# Mutations in an antibody Fv against dynein light chain from Parabasalia

Target, dynein light chain from Parabasalia: MASTLNNNEDRIVIVNSDCTPELLERIKAECLYATARLNTHAEMATTLKDKIEALDGKTWNVIVGHNFAANVKHIAEKFVYLYIDQLGFLLFKAQ

Starting antibody Fv, each chain numbered sequentially from its first residue: VH: QVQLVQSGAEVKKPGASVKVSCKASGYTFILYNMHWVRQAPGQGLEYMGWISSLDGTTNYAQKFQGRVTMTRDTSISTVYMEVRRLRSDDTAVYYCATSFKKSEVWGQGTLVTVSS VL: DIVMTQSPSSLSASVGDRVTITCRASQNINNNLHWYQHEPGKAPKLLIYAVNNLQGGVTSRFSGSGSGTDFTLTISTLQPEDFATYYCLQNYNGRNTFGGGTKVDIK

The predicted pose of the binder on its target:
């Protein structure tokens, strides 16, 4: 359901996540910041890894791109796959 | 707790400018845009426009294009709305609002009185 | 901007009456039509979103209908607390317009 007063959160589509609500909120915000501030997918992935590891500890993996599929192993509550517009973000914490 | 707190009432003279602040708390500021609505005494609600909290992009209602400027400061989760070249018919209560998830959150309103 | 024509501009009714309020859009807005209740001195309150969806915490006495350009808000059994001004809002393509409002006076 789209908001009556549009917002940036409407641009985010969660494909799958088991993150806590608090962690997911922070990841969504950092991904939005990355799209607004950075020019390349490599910069986005590096910056997101650094930001999320500062928040939640090591070791996070980040994949950014338009067209990919993934099946990964991850620590419980440390996985999110989302899109902002047509750009995909896969973030997960490996053992 | 999601909350929008606006700056206090203002009294201005015709030709001056007014800048109303709206401070957000209890949610991630850049996820939600800020909308502005006003109501003059004895009149209906009037939609003014919105600003993206993320990048500062604005969308103004046609009536206010050229007289209104919206800005934001993400470091303090605050949006500002400025009306320039005030006239007496700009006397109104000004509200900020956002859609938070499936709810709407409104500021308490700021009365701006324009009189000589 | 899309013009919303709301009618009537005011009405008086008794407790228990069925009240209907209409909005007409100057172009097709699909289902992008919402209804607000506004009491003087308070912020507007969203009642119904996307034509006919009741906002959480809003009494089921309120209902909405319509599509395209013609929309209706209905209060099935008017209560004393329903004294207020009602507004439609369209938000088609990220541009918002309020209707002119309908003041409901309780006799």
């Amino acid at each position: 359901m789209a908001s009556t007063l549009n917002n940036n959160e409407d641009r985010i589509v969660i494909v799958n996540s088991d993150c806590t609500p608090e962690l997911l909120e922070r990841i969504k915000a950092e991904c939005l910041y990355a799209t607004a501030r950075l020019n390349t997918h490599a910069e986005m992935a590096t910056t997101l890894k650094d930001k999320i590891e500062a928040l939640d500890g090591k070791t996070w993996n980040v994949i950014v791109g338009h067209n990919f599929a993934a099946n990964v192993k991850h620590i419980a509550e440390k996985f999110v796959y989302l899109y902002i517009d047509q750009l995909g973000f896969l973030l997960f914490k490996a053992q | 707790q999601v909350q929008l707190v606006q700056s206090g009432a203002e009294v201005k003279k015709p030709g001056a400018s007014v800048k109303v602040s709206c401070k957000a708390s209890g949610y991630t500021f850049i996820l939600y845009n800020m909308h502005w609505v006003r109501q003059a005494p004895g009149q209906g609600l009037e939609y003014m426009g919105w600003i993206s909290s993320l990048d500062g992009t604005t969308n103004y209602a046609q009536k206010f294009q050229g007289r209104v400027t919206m800005t934001r400061d993400t470091s303090i989760s605050t949006v500002y709305m400025e009306v320039r070249r005030l006239r007496s018919d700009d006397t109104a209560v000004y509200y900020c609002a956002t859609s938070f998830k499936k709810s709407e959150v409104w500021g308490q309103g700021t009365l701006v009185t324009v009189s000589s | 901007d899309i013009v919303m024509t709301q009618s009537p501009s005011s009405l008086s009714a008794s407790v228990g009456d069925r009240v209907t309020i209409t909005c007409r859009a100057s172009q097709n807005i699909n289902n992008n039509l919402h209804w607000y209740q506004h009491e003087p001195g308070k912020a507007p309150k969203l009642l119904i979103y996307a034509v006919n969806n009741l906002q959480g915490g809003v009494t089921s006495r309120f209902s909405g209908s319509g599509s395209g350009t013609d929309f209706t808000l209905t209060i099935s059994t008017l209560q004393p607390e329903d004294f207020a001004t009602y507004y439609c809002l369209q938000n088609y393509n990220g541009r918002n317009t309020f209707g002119g409002g309908t003041k409901v006076d309780i006799k």

Both the complexes and the effects on binding described here come from computed models, so each effect is a prediction and not a measurement.

## 1. I30T in VH

The starting design is the first baseline. VH I30 sits in CDR-H1. Its backbone hydrogen-bonds to target N8, and its side chain lies against target A29, L32 and Y33. What happens when the mutation I30T replaces isoleucine with a smaller, more polar threonine?

Result: The mutation is predicted to be deleterious, and the baseline stays as it is. T30 keeps the backbone hydrogen bond to target N8 but loses all three side-chain contacts. The likely reason is that threonine offers less nonpolar surface to this largely nonpolar patch. VH R72 also comes close to target R37, which carries the same charge.

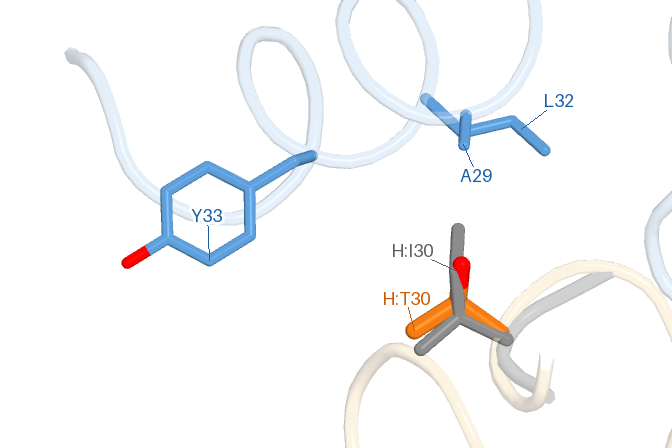
VH I30T beside target A29, L32 and Y33, with the old side chain in gray, the new one in orange and the target's residues in blue. The close-ups each come from a single predicted structure, whose polar contacts are dashed; the discussion ignores those that don't recur across predictions.

## 2. L54Y and S99W in VH

This mutant changes two loops. VH L54, in CDR-H2, rests against target N8, L32, Y33 and A36. VH S99, in CDR-H3, touches target L5, and its backbone hydrogen-bonds to target N7. Both mutations, L54Y and S99W, bring in large aromatic side chains. Can the interface take them?

Result: Predicted binding is strongly reduced, and neither mutation is kept. The model does not settle on a reliable placement for the mutant, so there are no new contacts to read. Added bulk at one or both positions may be the problem, but the pair cannot be separated.

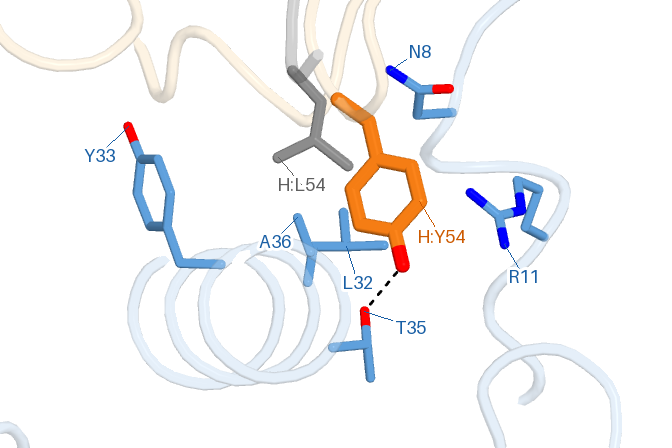
VH L54Y with target N8, R11, L32, Y33, T35 and A36.

## 3. T98Y in VH

VH T98 is in CDR-H3, next to S99, and only grazes target L5. How does the baseline respond to T98Y, which puts a much larger aromatic ring here?

Result: Predicted binding is reduced, and T98 stays. Y98 still makes only a marginal contact with target L5, so the added size gains nothing visible. The contacts do not explain the loss.

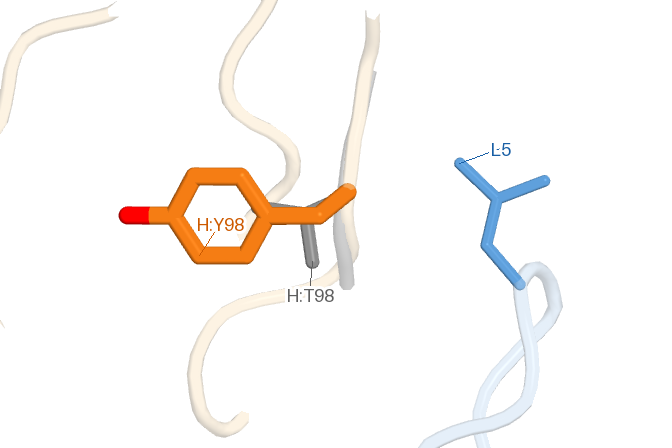
VH T98Y with target L5.

## 4. L54V and S99L in VH

The two positions of the second mutant return with different side chains. In the baseline, VH L54 covers target N8, L32, Y33 and A36, while VH S99 touches target L5 and bonds to target N7 through its backbone. L54V trims a nonpolar side chain, and S99L swaps a small polar one for a larger nonpolar one. What is the combined effect?

Result: The pair is predicted to be beneficial, and both mutations are carried into the new baseline. V54 keeps all four of the leucine's contacts. L99 keeps the backbone hydrogen bond to target N7, but its side chain now meets target S3 instead of L5. Valine probably suits its site because it is still nonpolar, though the gain cannot be assigned to either mutation.

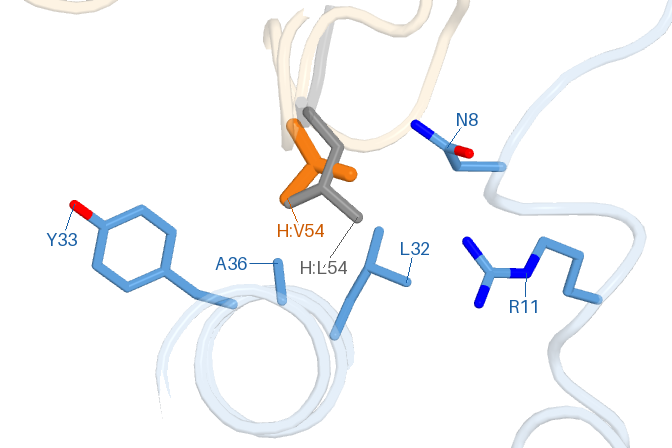
VH L54V with target N8, R11, L32, Y33 and A36.

## 5. S53T in VH and G94A in VL

Both residues sit at the edge of the interface. VH S53, in CDR-H2, brushes target N8, and VL G94, in CDR-L3, brushes target N6. S53T and G94A each add a little bulk. Does that matter?

Result: Predicted binding is unchanged, and the baseline keeps S53 and G94. T53 and A94 make the same slight contacts as the residues they replace, which fits the flat outcome.

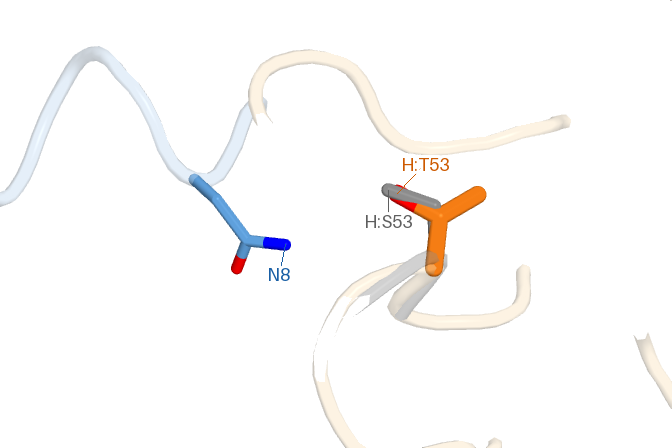
VH S53T with target N8.

## 6. L31Y in VH

VH L31 is in CDR-H1. Its backbone forms hydrogen bonds with the backbones of target N8 and E9, and its side chain lies against target E25. L31Y introduces an aromatic ring with a hydroxyl group. What does the tyrosine do here?

Result: The mutation is predicted to be strongly deleterious, and L31 stays. Y31 gains a hydrogen bond to target E25 and contacts with target E9 and L32, but its backbone now bonds only to target N8. Nearby, VH T28 loses its hydrogen bond to target E25, and VH N33 loses its backbone bond to and contact with target N7. The new bond probably does not repay these losses. VH I30 and E104 do gain contacts, with target L32 and M1 respectively.

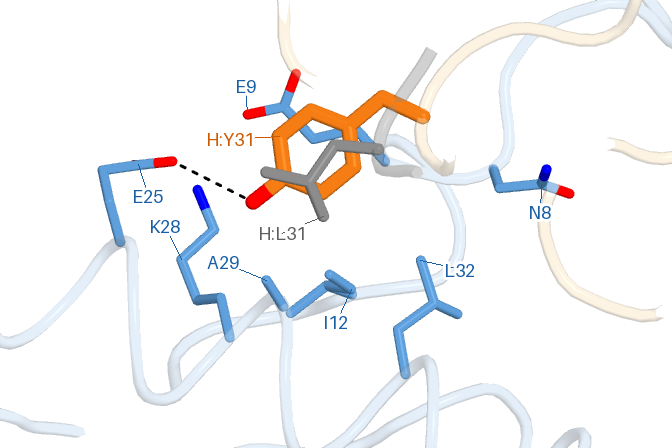
VH L31Y with target N8, E9, I12, E25, K28, A29 and L32.

## 7. L31V in VH

The same VH residue is tested again, with the same baseline contacts: backbone bonds to target N8 and E9, and a side chain against target E25. L31V keeps the nonpolar character but shortens the side chain. Is nonpolar character enough?

Result: No; predicted binding is again strongly reduced, and L31 stays. V31 keeps both backbone bonds and touches target E9, A29 and L32 instead of E25. VH L99 also gains target L5. However, VH T28 again loses its hydrogen bond to target E25, and the side chain of VH N33 loses its bond to the backbone of target N6. The loss at T28 is common to both L31 mutants and may be part of the reason.

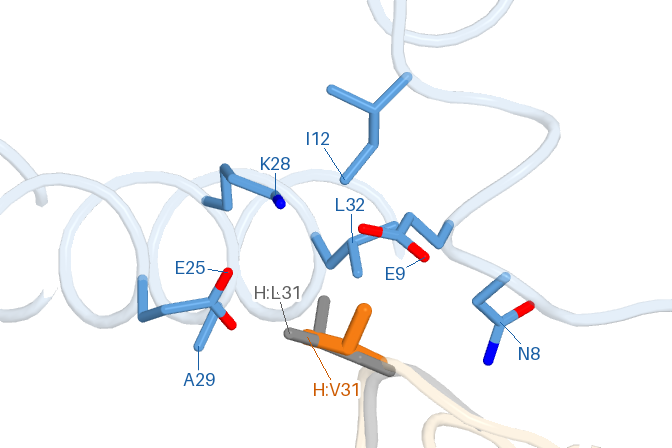
VH L31V with target N8, E9, I12, E25, K28, A29 and L32.

## 8. S52N in VH

VH S52, in CDR-H2, hydrogen-bonds to target N8. S52N replaces it with asparagine, which is also polar but longer. How does the swap fare?

Result: The mutation is predicted to be beneficial, and N52 joins V54 and L99 in the new baseline. N52 still hydrogen-bonds to target N8. Elsewhere, VH I30 gains target L32, VH E104 gains target M1, and VL N91 gains a hydrogen bond to the backbone of target A2. In exchange, VH L31 loses target E25 and VH N33 loses its contact with target N7. A longer polar side chain may simply suit polar N8 better.

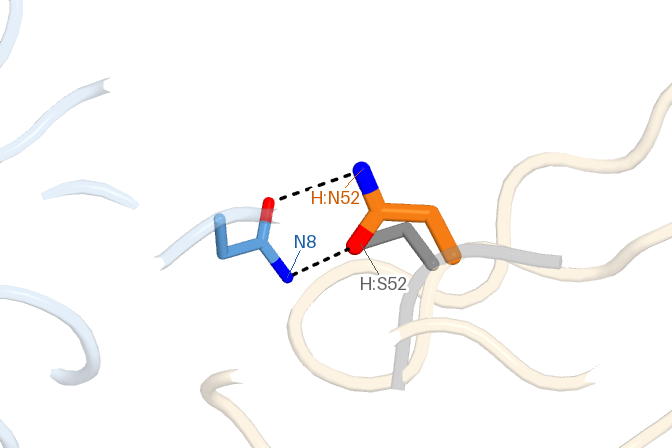
VH S52N with target N8.

## 9. I30T and N33D in VH

Both residues are in CDR-H1. VH I30 bonds to target N8 through its backbone and covers target A29, L32 and Y33. The side chain of VH N33 hydrogen-bonds to the backbone of target N6 and to target N8, and its backbone bonds to target N7. I30T shrinks the first side chain, and N33D gives the second a negative charge. What follows?

Result: Predicted binding is strongly reduced, and neither mutation is kept. The model gives no trustworthy placement, so the contacts cannot explain the loss. I30T alone is already unfavorable in an earlier baseline. The charge of D33 may add to the harm, but N33D is not tested alone.

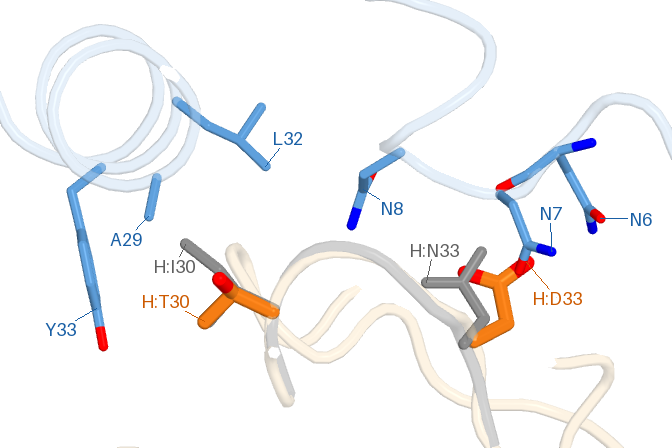
VH I30T and N33D, laid onto the earlier design's pose, with target N6, N7, N8, A29, L32 and Y33.

## 10. H35Y in VH and N91T in VL

VH H35, in CDR-H1, touches target M1. VL N91, in CDR-L3, hydrogen-bonds to the backbone of target A2. H35Y enlarges the first side chain, and N91T shortens the second. Where does this leave binding?

Result: The pair is predicted to be neutral, and the baseline keeps H35 and N91. Y35 moves to target L5, and T91 touches target S3 and T4 in place of the bond to A2. VH W50 loses target N6, while VH E104 and W106 lose target M1. Gains and losses may offset each other, and the two mutations could have opposite effects.

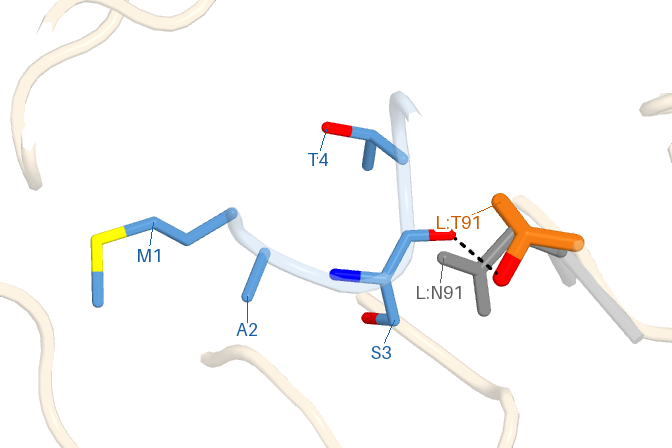
VL N91T with target M1, A2, S3 and T4.

## 11. W50N in VH

VH W50, in CDR-H2, places a large aromatic side chain against target N6. W50N substitutes a much smaller polar one. How much does the tryptophan matter?

Result: Predicted binding is unchanged, and W50 stays. N50 has no lasting contact with the target, and VL H34 loses a hydrogen bond to the backbone of target A2. The likely inference is that the tryptophan's contact with polar N6 contributes little.

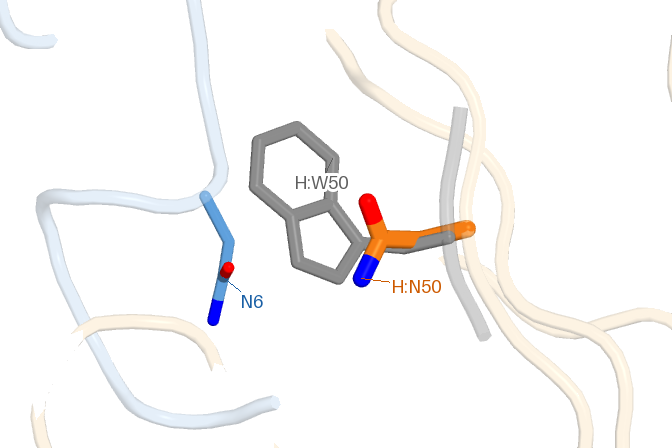
VH W50N with target N6.

## 12. I30M and L99G in VH

VH I30 again covers target A29, L32 and Y33, with its backbone bonded to target N8. VH L99 touches target A2, and its backbone bonds to target N7. I30M offers a flexible nonpolar side chain, and L99G removes a side chain altogether. What is the outcome?

Result: The mutant is predicted to be deleterious, and the baseline keeps I30 and L99. Both backbone bonds survive, but M30 loses target L32 and G99 loses target A2. The whole pose shifts: VH L31 gains target K28, H35 trades target M1 for L5, E104 trades M1 for a hydrogen bond to S3, and V54 loses N8. Reduced nonpolar contact is a plausible cause, but the two mutations are not separated.

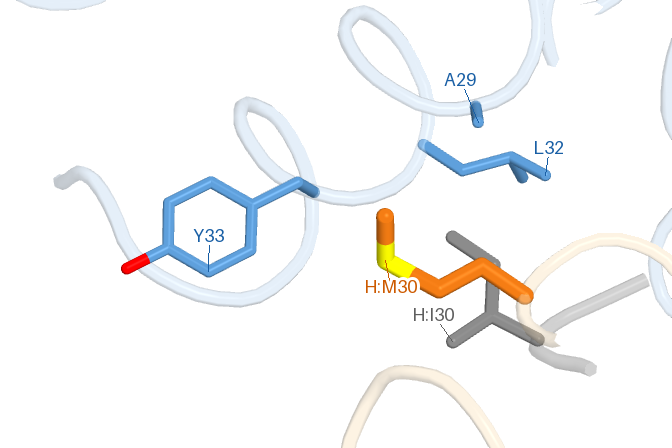
VH I30M with target A29, L32 and Y33.

## 13. D55L and E104P in VH

VH D55, in CDR-H2, just reaches target A36. VH E104, in CDR-H3, lies against target M1 and hydrogen-bonds to the backbone of target A2. D55L replaces a charge with a nonpolar side chain, and E104P brings in a rigid proline. Can the interface adapt?

Result: Predicted binding is strongly reduced, and neither mutation is kept. L55 only skims target R11 and A36, and P104 only skims M1. VH L31 gains target E25 and VH S53 gains a hydrogen bond to target N8, but VL H34 and N91 both lose their bonds to the backbone of target A2. Proline's side chain cannot replace the glutamate's hydrogen bond, which may contribute, though D55L could also be at fault.

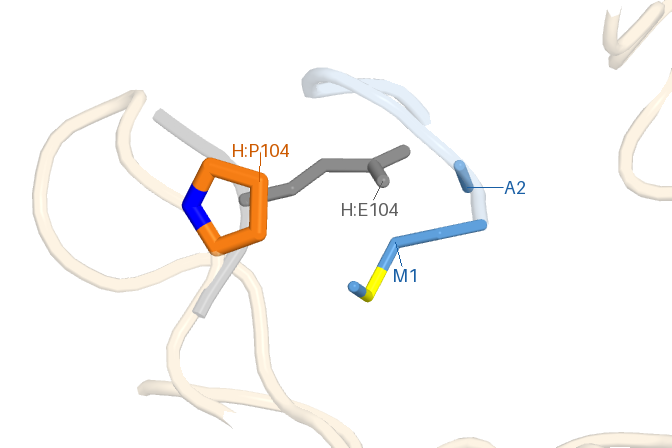
VH E104P with target M1 and A2.

## 14. T28R in VH and N96F in VL

VH T28, in CDR-H1, touches and hydrogen-bonds to target E25. VL N96, in CDR-L3, hydrogen-bonds to the backbone of target M1. T28R adds a positive charge near an acidic residue, and N96F replaces a polar side chain with an aromatic one. Do these changes suit their surroundings?

Result: The pair is predicted to be strongly deleterious, and the baseline keeps T28 and N96. R28 still touches target E25 but loses the hydrogen bond and comes close to target R26, which is also positive. F96 has no lasting contact. VH N33 loses its bond to target N8, H35 loses M1 and L99 loses A2. Repulsion from R26 is a likely factor, but the share of each mutation is unknown.

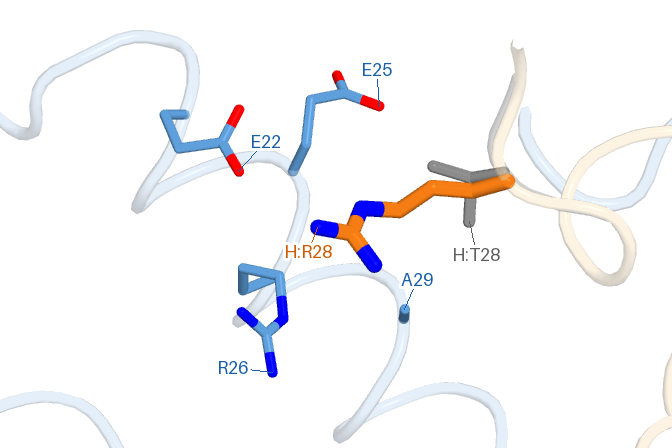
VH T28R with target E22, E25, R26 and A29.

## 15. G94N in VL

VL G94, in CDR-L3, has no lasting contact with the target in the current baseline. G94N gives it a polar side chain that might reach across. Does it help?

Result: The mutation is predicted to be neutral, and G94 stays. N94 only grazes target L5 and N6, contacts probably too slight to matter.

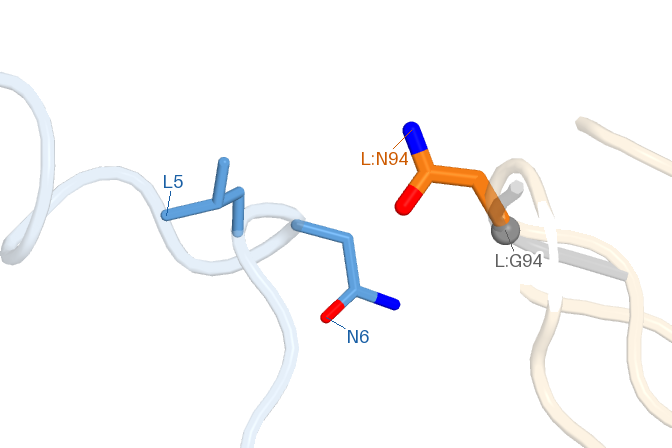
VL G94N with target L5 and N6.

## 16. L99S and E104T in VH

Both residues are in CDR-H3. VH L99 touches target A2 and bonds to target N7 through its backbone. VH E104 lies against target M1 and hydrogen-bonds to the backbone of target A2. L99S restores the starting residue at that position, and E104T replaces a charged side chain with a smaller neutral one. What happens to the loop?

Result: The pair is predicted to be beneficial, and both mutations enter the baseline beside V54 and N52. S99 hydrogen-bonds to target T4 and to the backbone of target L5, touches L5, and keeps its backbone bond to N7. T104 only skims target T4 and L5. As the pose shifts, VH H35 trades target M1 for L5 and gains a bond to the backbone of N6. VH N33 gains contact with N7 but loses its backbone bond there, and VH Y32 loses a bond to E9. A small polar serine plausibly suits this polar stretch, but the gain belongs to the pair.

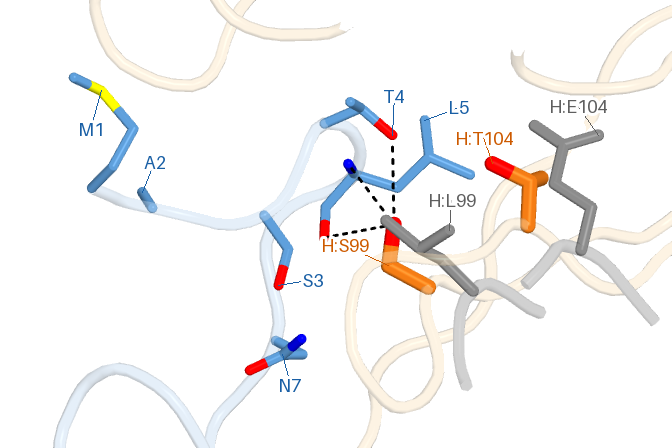
VH L99S and E104T with target M1, A2, S3, T4, L5 and N7.

## The final design

The last mutant is the best overall, and its predicted binding is far better than that of the starting design. It differs from the start by three VH mutations: S52N, L54V and E104T. S99 is back to the original serine.

Final antibody Fv: VH: QVQLVQSGAEVKKPGASVKVSCKASGYTFILYNMHWVRQAPGQGLEYMGWINSVDGTTNYAQKFQGRVTMTRDTSISTVYMEVRRLRSDDTAVYYCATSFKKSTVWGQGTLVTVSS VL: DIVMTQSPSSLSASVGDRVTITCRASQNINNNLHWYQHEPGKAPKLLIYAVNNLQGGVTSRFSGSGSGTDFTLTISTLQPEDFATYYCLQNYNGRNTFGGGTKVDIK

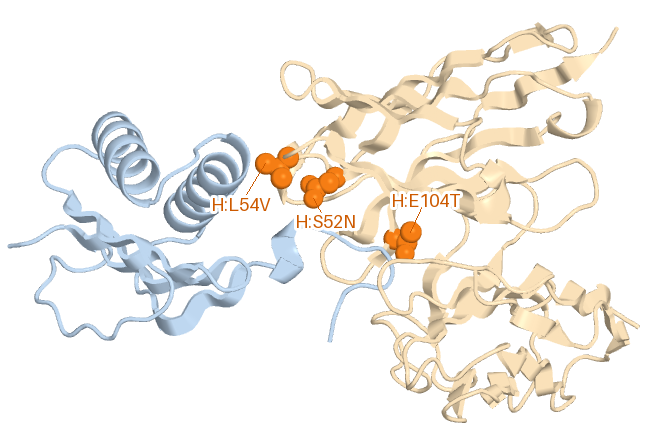
The whole final complex, with the target in pale blue, the binder in pale orange and the side chains that differ from the start as orange spheres.

## What this target wants from a binder

The predictions favor a nonpolar side chain at VH 30 and VH 54, where the binder meets target A29, L32, Y33 and A36. At VH 30, isoleucine is preferred: threonine alone is unfavorable, and methionine fares worse when paired with L99G. At VH 54, valine appears in a favorable pair and tyrosine in a very unfavorable one.

Around target N6, N7 and N8, the predictions favor polar partners. Asparagine at VH 52 is the clearest single gain. VH N33 is best left alone, since its side chain bonds to the target and the mutant containing N33D does badly. VH L31 is also worth keeping, as both tyrosine and valine are costly there. VH T28 pairs well with target E25, and a positive charge at that position risks meeting target R26.

Near target T4 and L5, the final design has serine at VH 99 and threonine at VH 104. Leucine at 99 also appears in a favorable pair, so that site is not strict. Proline at 104 and tryptophan at 99 occur only in poor pairs and are risks, not proven faults. Tyrosine at VH 98 is unfavorable by itself.

VH 50 and VL 94 tolerate change but offer no predicted gain in the mutants tried, so they are poor places to look for improvement.